# Substitutions in a minibinder against a Patulibacter thermonuclease family protein

The starting design covered a largely hydrophobic helix near the N-terminus of the target, a thermonuclease family protein from Patulibacter. Three helices of the 93-residue minibinder gathered around this surface.

Target sequence: MPFATTRTPWVQALACTIVALAVNGCGTGTSGTGGGAPPGGAGADGAPVRDGGRVTRVVDGDTVHVRIRGGGDETVRLALVDAPESSTTRYGRTECGGVEATTFLRRLVDGREVALRRPGGEDRDRFGRTVAELMADGRSVDEQVVAAGWAKPFRVPSTAGGSAANRRIRTAADDARTDRVGVWRLCGGFERR

Starting binder: GLSPEEILKEKMKEAFDLLIEFMRLYKEGKLSKESQDAYTEFLQYLMKDMHANFGDSERFKKFKALFLKILIAFDNGEKIAEEDIKEMKKLYN

Structure prediction before any mutation:
């Protein structure tokens, strides 16, 4: 080799960010757009799925932005999961596993087509976010996140109309805890707020 | 609540722990391109957030310099100096 390999792309991106914060002049690279698979809009348990779109951004381990087909952008809160907090907010700290949960969800859905399964039709939470279970390729994203140990079940009542989904979520959570994956391995369990 | 200094220390620790994990997984060949992009994007966010809130802090300025030094060493194929790791930890412990 007549010359050493130059820079690792992600190292260069980070170094440019740090230099740009000190001085102007390091170009911010355009973020790559995620490749998209065709829509796979059916819910795992056969529930009617009437809307969906492309995930345009993963905000944290249980929140995404979706460009709805024939509509605008929506902020979607994953209905069945509670991921560790990944940013410093008015609460003053990040929870153990929050960044990893965000990274896992991003890897799983960013740039991909998803269907929204809304528990009460057009439910929104107190912050105006759409509350829905995400479905991709006929599988629940919420369940996959819990099964990997990156979120716990969120207010999943045993009597909810999606009782099959509730059972799968609770089973996935129990298995993740027993197998010590995700937050269970990294942190010993989820933090209490 | 946490003081501003404690908040900064917590953010610096989070960012450095993430960088160490990223470097380890990358060297082990365990990261897809998508995962590499995710780690990169989040580290960029953390650095920008700390800069916006603590950019005038001498502690943060030292953190940035060490973070960059470590990145350059990694890019050159060098082992990260144990002294640089110790100095980084002094900034947030």
């Amino acid at each position: 080799m007549p010359f050493a390999t130059t820079r690792t792309p992600w190292v260069q991106a980070l170094a440019c960010t740090i230099v740009a914060l000190a001085v102007n002049g390091c170009g911010t690279g355009t973020s790559g757009t995620g490749g998209g698979a065709p829509p796979g809009g059916a819910g795992a348990d056969g529930a009617p799925v009437r809307d969906g779109g492309r995930v345009t951004r993963v905000v944290d381990g249980d929140t995404v932005h979706v460009r709805i087909r024939g509509g605008g952008d929506e902020t979607v809160r994953l209905a069945l999961v509670d991921a560790p907090e990944s940013s410093t907010t008015r609460y003053g700290r990040t929870e153990c596993g929050g960044v990893e949960a965000t990274t896992f969800l991003r890897r799983l859905v960013d740039g991909r087509e998803v269907a929204l399964r809304r528990p009460g039709g057009e439910d929104r939470d107190r912050f105006g976010r759409t509350v829905a279970e995400l479905m991709a390729d006929g599988r629940s994203v919420d369940e996959q996140v819990v099964a990997a140990g990156w979120a716990k079940p969120f207010r999943v009542p045993s009597t909810a109309g999606g009782s099959a989904a509730n059972r799968r979520i609770r089973t996935a959570a129990d298995d993740a805890r027993t197998d010590r994956v995700g937050v269970w391995r990294l942190c010993g369990g989820f933090e209490r707020r | 609540g946490l003081s501003p200094e404690e908040i900064l220390k917590e953010k610096m620790k989070e960012a450095f722990d993430l960088l160490i994990e990223f470097m380890r997984l990358y060297k082990e060949g365990k990261l897809s391109k998508e995962s590499q992009d995710a780690y990169t994007e989040f580290l960029q966010y953390l650095m920008k957030d700390m800069h916006a809130n603590f950019g005038d802090s001498e502690r943060f300025k030292k953190f940035k310099a060490l973070f960059l030094k470590i990145l350059i060493a990694f890019d050159n194929g060098e082992k990260i100096a144990e002294e640089d790791i110790k100095e980084m930890k002094k900034l947030y412990n």

Binder aromatics surrounded the target's Trp10, while other side chains lay along its Val11, Leu14, Thr17, Ile18 and Leu21. Each mutant was made from the best design so far and compared with it. All structures were modeled, and the effects on binding are estimates that no experiment has tested.

## Glu14→Gln and Leu46→Lys

Neither Glu14 in the binder's first helix nor Leu46 in its second had a steady target contact. Replacing both gave a large predicted gain, and the pair was kept. Gln14 only grazed target Thr89, and Lys46 made no lasting contact, but the binder shifted. Its Glu21 and Ser35 now hydrogen-bonded to target Thr94 and Glu100, and its Lys11 approached the like-charged target Arg57. Reaching this second surface probably explained the gain, though neither substitution was tested alone.

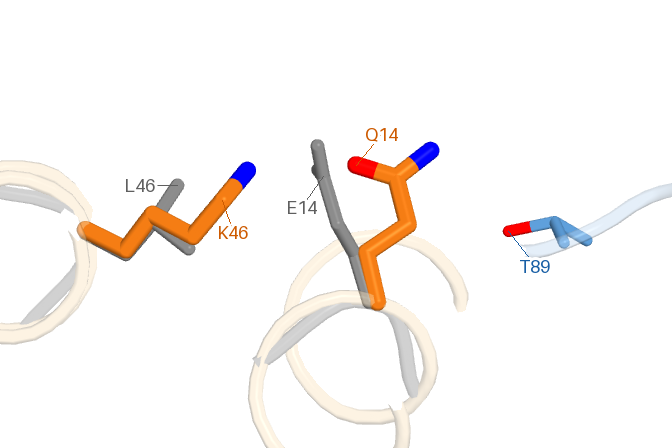
Glu14→Gln and Leu46→Lys near target Thr89, with the old binder laid onto the new pose, old side chains gray, new ones orange and target residues blue. Only one of the repeated predictions is pictured each time, with dashes for its possible hydrogen bonds; the discussion ignores those that don't recur across predictions.

## Glu34→Asp and Tyr39→Ile

In the binder's second helix, Glu34 formed a salt bridge with target Arg185, and Tyr39 rested on target Val99. The double mutant scored far below the best design so far. Asp34 lost the bridge, Ile39 hardly reached Val99, and binder Glu21 released Thr94. Both replacements may have been too short.

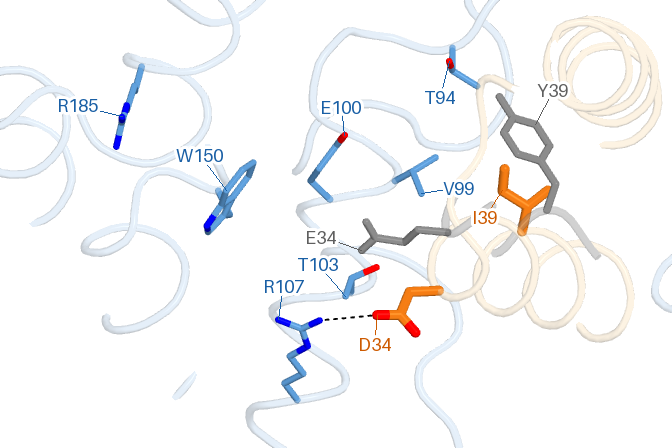
Tyr39→Ile and Glu34→Asp with target Thr94, Val99, Glu100 and Arg185.

## Phe42→Lys

Binder Phe42 packed against the target's Ser86, Val99 and Thr102. Lysine here was predicted to be very harmful. It kept the latter two contacts but lost Ser86, and its charge was probably costly to bury among these uncharged residues.

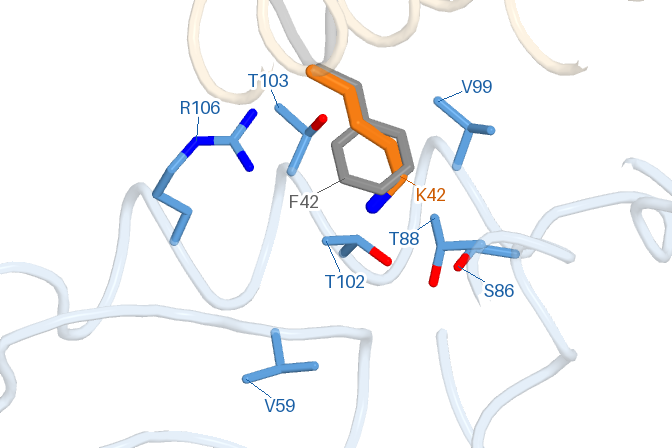
Phe42→Lys with target Ser86, Val99 and Thr102.

## Asp49→Lys and Lys64→Glu

Binder Asp49 paired with target Arg57, while Lys64, in the third helix, lay against target Ile18. Reversing both charges brought a large predicted loss. Glu64 still touched Ile18, but Lys49 had no partner, and the shifted binder lost its hydrogen bonds to Thr94 and Glu100. The broken salt bridge was the likelier cause, although the pairing left that unproven.

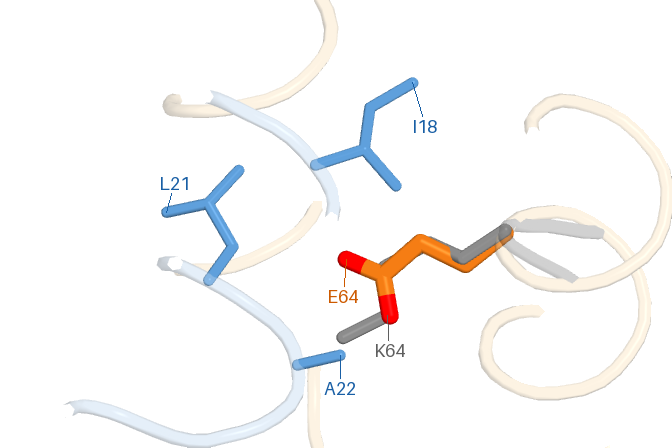
Lys64→Glu with target Ile18, Leu21 and Ala22, the old binder laid onto the new pose.

## Tyr39→Gly

This mutant removed the binder ring that covered target Val99. Predicted affinity was much lower, and the complex could not be modeled with confidence. Glycine offers no side chain for packing and tends to weaken helices, and either effect could have contributed.

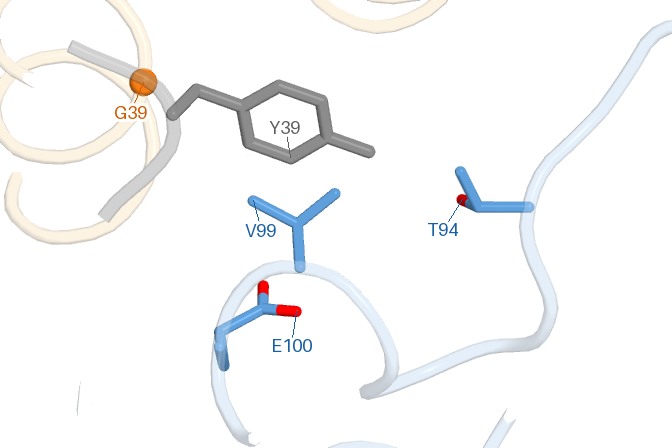
Tyr39→Gly laid onto the earlier pose, with target Thr94, Val99 and Glu100.

## Phe22→Ala and Leu43→Asn

Binder Phe22 and Leu43 contacted target Trp10 and Leu14, respectively. The mutant scored below the best design so far. Both new residues kept those partners, but binder Met23 left Trp10 and Asp75 left target Val11. Despite new contacts nearby, a smaller side chain and a polar amide may have covered the hydrophobic helix less well.

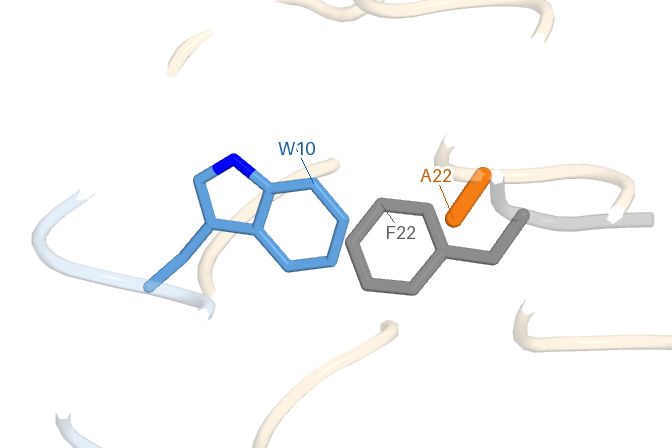
Phe22→Ala beside target Trp10.

## Leu19→Met and Leu43→Pro

Binder Leu19 only brushed target Trp10, whereas Leu43 sat against target Leu14. Together the substitutions were predicted to be very harmful. No reliable pose emerged. Proline probably disrupted the binder's second helix, though a contribution from methionine could not be excluded.

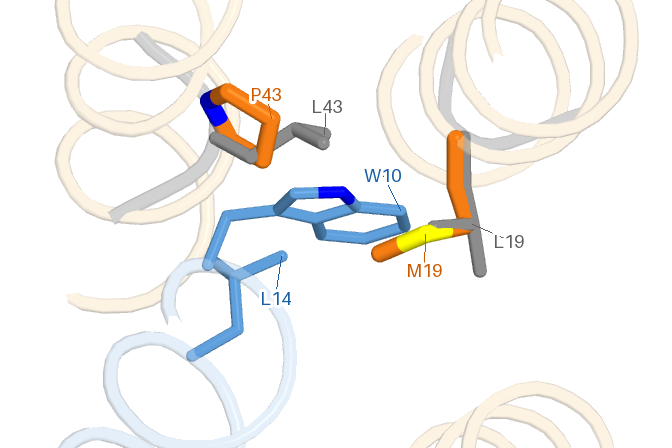
Leu43→Pro and Leu19→Met laid onto the earlier pose, with target Trp10 and Leu14.

## Glu41→Tyr

Binder Glu41 lay on target Thr103 and formed salt bridges with both Arg106 and Arg107. Tyrosine produced a large predicted loss. The binder moved, placing Tyr41 against target Asp125 and Arg126 and giving up the hydrogen bonds to Thr94 and Glu100. The acid had apparently helped to anchor the pose.

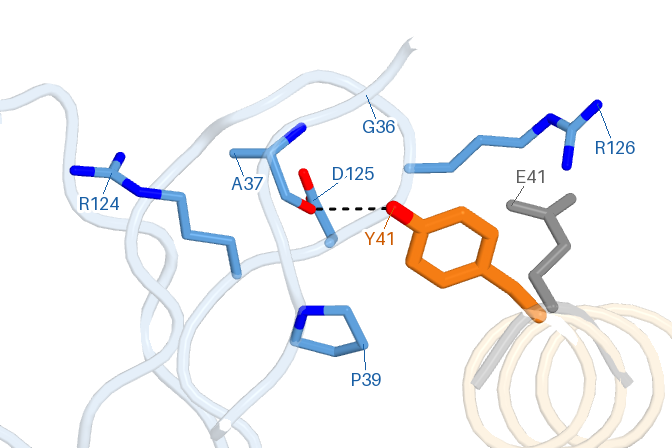
Glu41→Tyr with target Arg124, Asp125 and Arg126, the old binder laid onto the new pose.

## Leu43→Thr

Here the binder leucine facing target Leu14 was replaced on its own. Threonine was predicted to be helpful and was carried forward. It still contacted Leu14, and binder Gln44 now did too, although a few other contacts disappeared. A compact side chain with a methyl group may have let the helices settle together. Small size was no guarantee, since the double mutants containing asparagine or proline had scored lower.

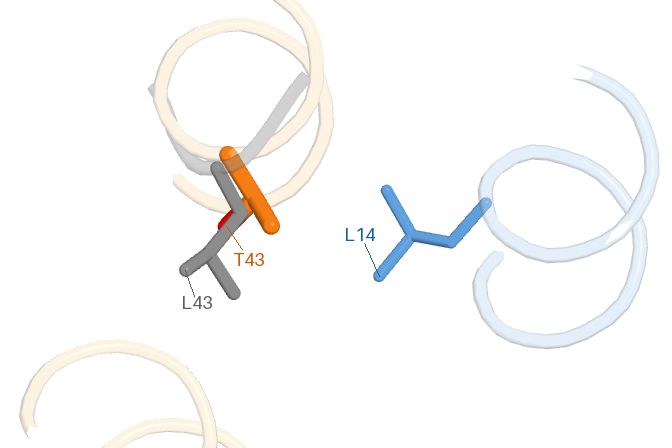
Leu43→Thr beside target Leu14.

## Phe74→Thr

Phe74, in the binder's third helix, covered target Trp10 and Val11. With threonine, predicted affinity was far lower. The short side chain scarcely met Trp10 and lost Val11, suggesting that this position needed a broad hydrophobic surface.

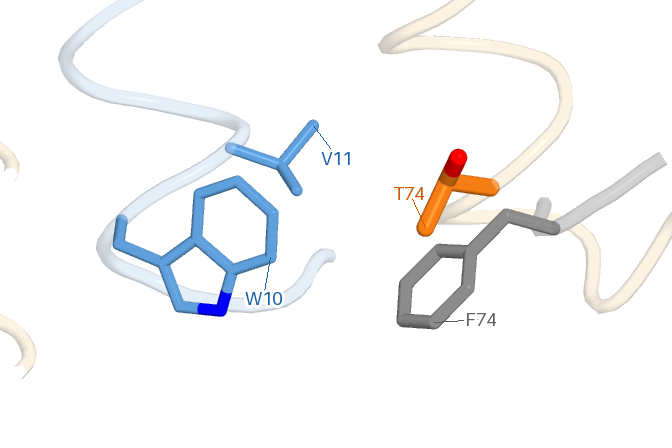
Phe74→Thr with target Trp10 and Val11.

## Ala38→Gln and Leu68→Val

Binder Ala38 fitted against target Glu100 and Thr103, its backbone hydrogen-bonding to the latter, while Leu68 touched target Ala15. The pair scored well below the best design so far. Gln38 retained only packing on Thr103, Val68 contacted target Ile18 instead, and binder Tyr45 lost target Asp110. Glutamine may have crowded a close approach between helices, but its effect was not isolated.

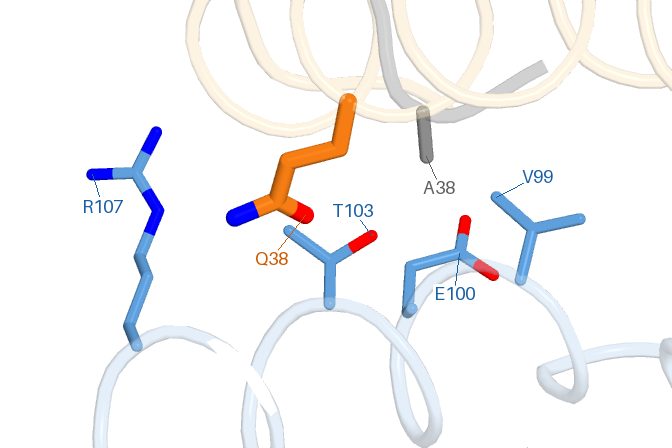
Ala38→Gln with target Val99, Glu100, Thr103 and Arg107.

## Ala38→Leu

The same binder alanine, next to target Glu100 and Thr103, was then changed alone. The result was a large predicted loss. Leucine preserved the local contacts, yet binder Tyr45 again lost its packing and hydrogen bond with Asp110. That shared loss suggested that bulk at position 38 disturbed the fit farther along the helix.

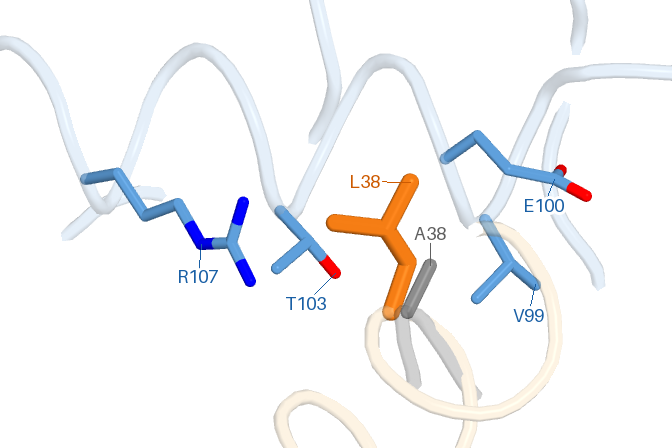
Ala38→Leu with target Val99, Glu100, Thr103 and Arg107.

## Gln44→His

Binder Gln44 packed on target Leu14 and Thr17 and hydrogen-bonded to Thr17. Histidine was predicted to be strongly harmful. It bonded to Thr17 and target Thr30, but the pose changed, separating binder Glu21, Tyr39 and Tyr45 from target Thr94, Val99 and Val58, respectively. The rigid ring may have satisfied its local partners at the expense of the second surface.

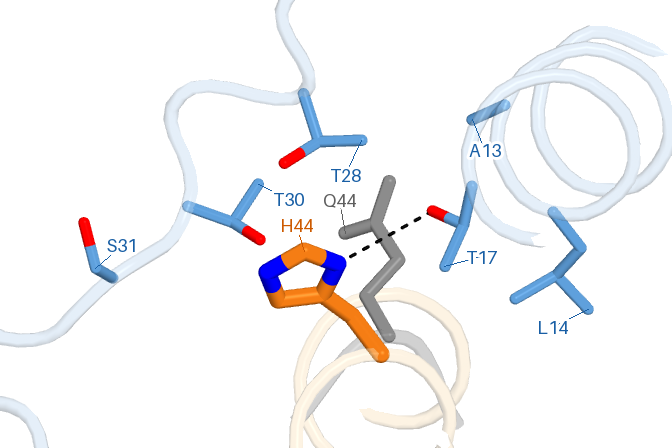
Gln44→His with target Leu14, Thr17 and Thr30.

## Glu41→Ser and Phe42→Leu

Binder Glu41 bridged target Arg106 and Arg107, and its neighbor Phe42 rested on target Val99 and Thr102. Predicted affinity was much lower for this mutant. The binder relocated, with Ser41 against target Arg139 and Leu42 only skimming Arg139 and Gln144. As with Tyr41, losing the acid could account for this, so little could be concluded about leucine.

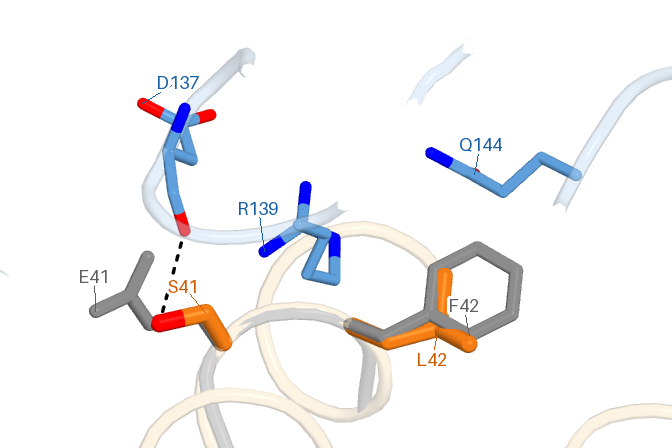
Phe42→Leu and Glu41→Ser with target Asp137, Arg139 and Gln144, the old binder laid onto the new pose.

## Lys11→Arg and Phe42→Val

Binder Lys11 sat near the positive target Arg57, and Phe42 contacted target Val99 and Thr102. This mutant scored far above the best design so far and replaced it. Arg11 packed against Arg57, as arginines can by stacking despite their like charges. Val42 kept both partners and added target Thr103, while binder Glu21 gained a hydrogen bond to the Thr94 backbone. A compact, uncharged side chain may have seated the helix more closely, but the credit could not be divided between the substitutions.

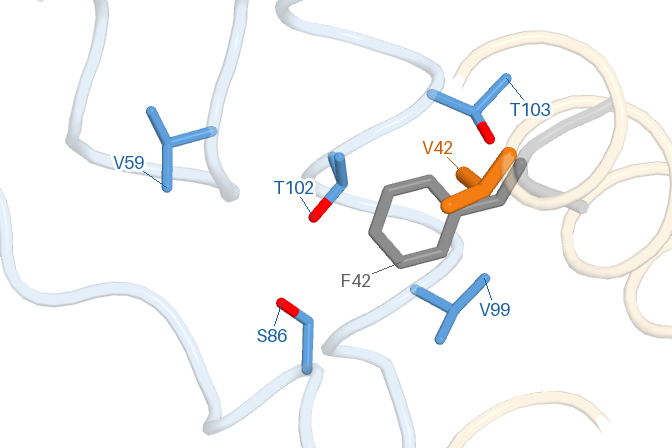
Phe42→Val with target Val99, Thr102 and Thr103.

## Glu41→Lys

This substitution reversed the binder charge that paired with target Arg106 and Arg107. It caused a large predicted loss. Lys41 made only glancing contact with target Arg107 and Leu108, and the displaced binder lost its packing between Arg11 and target Arg57. Repulsion probably compounded the loss of the salt bridges, which every replacement for Glu41 had broken.

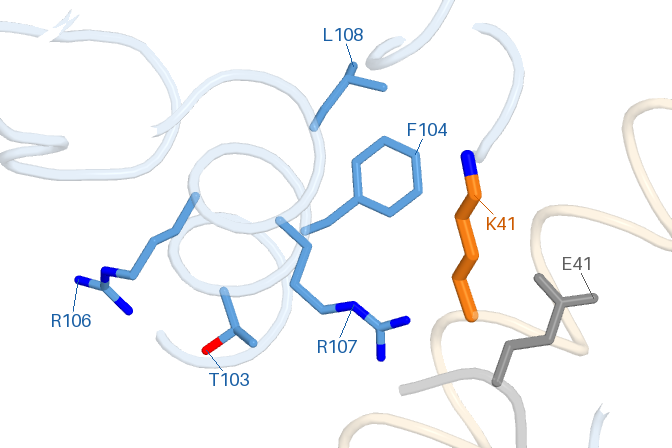
Glu41→Lys with target Thr103, Arg106, Arg107 and Leu108.

## Glu21→Gln

Binder Glu21 lay against a target loop at Thr88, Arg93 and Thr94, hydrogen-bonding to both the side chain and backbone of Thr94. Predicted affinity was lower with glutamine. It kept a Thr94 hydrogen bond but lost the backbone bond and the other loop contacts, and binder Tyr39 also lost its bond to Thr94. A carboxylate, with two accepting oxygens, seemed to suit this loop better.

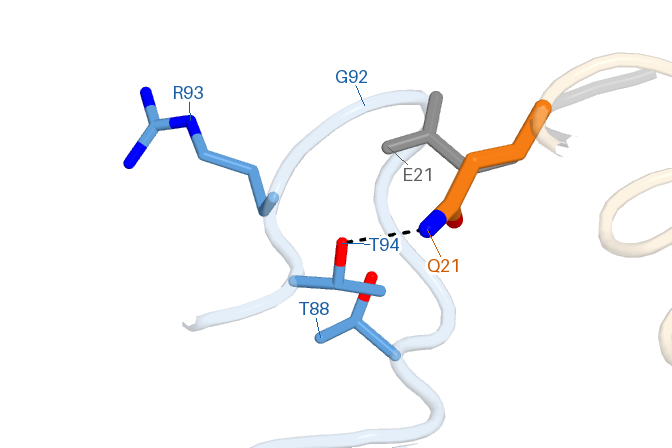
Glu21→Gln with target Thr88, Gly92, Arg93 and Thr94.

## Gln36→Tyr

Gln36, in the binder's second helix, leaned on target Trp10. Tyrosine was predicted to be very harmful. It contacted target Thr8 instead, and the pose shifted, pulling binder Arg11 off Arg57 and Glu21 off Thr88 and Arg93. The ring may have been too bulky for the space beside Trp10.

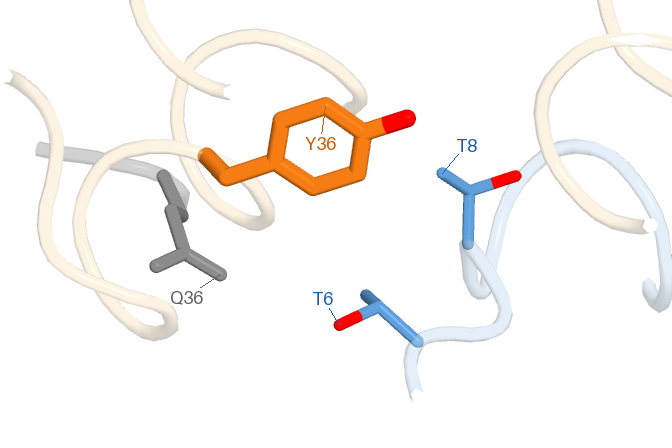
Gln36→Tyr with target Thr6 and Thr8, the old binder laid onto the new pose.

## The resulting design

The best design overall carried Lys11→Arg, Glu14→Gln, Phe42→Val, Leu43→Thr and Leu46→Lys. It scored far above the starting binder, and its interface was modeled with confidence.

Final binder: GLSPEEILKERMKQAFDLLIEFMRLYKEGKLSKESQDAYTEVTQYKMKDMHANFGDSERFKKFKALFLKILIAFDNGEKIAEEDIKEMKKLYN

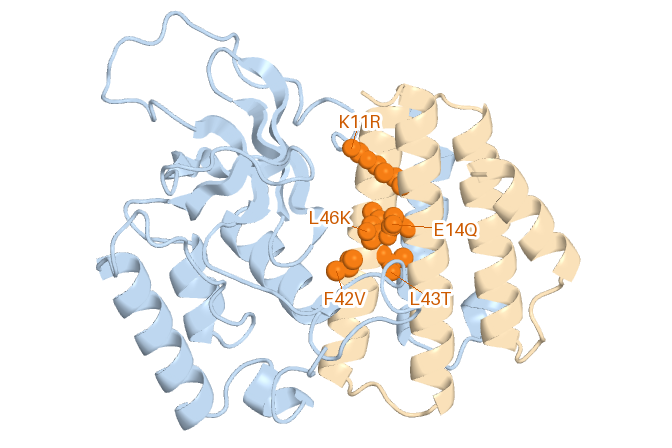
The whole final complex, with the target pale blue, the binder pale orange and side chains that differ from the start as orange spheres.

## What the predictions favor

The predictions favored a binder that held two target surfaces at once. On the N-terminal helix, they favored hydrophobic cover for Trp10 and Val11, notably from binder Phe74, with compact Thr43 against Leu14 and glutamines at binder positions 36 and 44.

On the second surface, they favored acids facing the target's arginines. The clearest case was binder Glu41 against Arg106 and Arg107. Support for Glu34 against Arg185 and Asp49 against Arg57 came only from double mutants. Binder Glu21 suited the Thr94 loop. Along the target helix bearing Val99 and Thr103, the preferred binder residues were a small Ala38, an aromatic Tyr39 and an uncharged Val42, the last introduced together with Arg11.

The models argued against removing those acids, enlarging position 38, placing lysine at 42, adding rings at 36 or 44, and putting glycine or proline in the second helix. New local contacts did not make up for a shift that loosened the binder's hold on the second surface.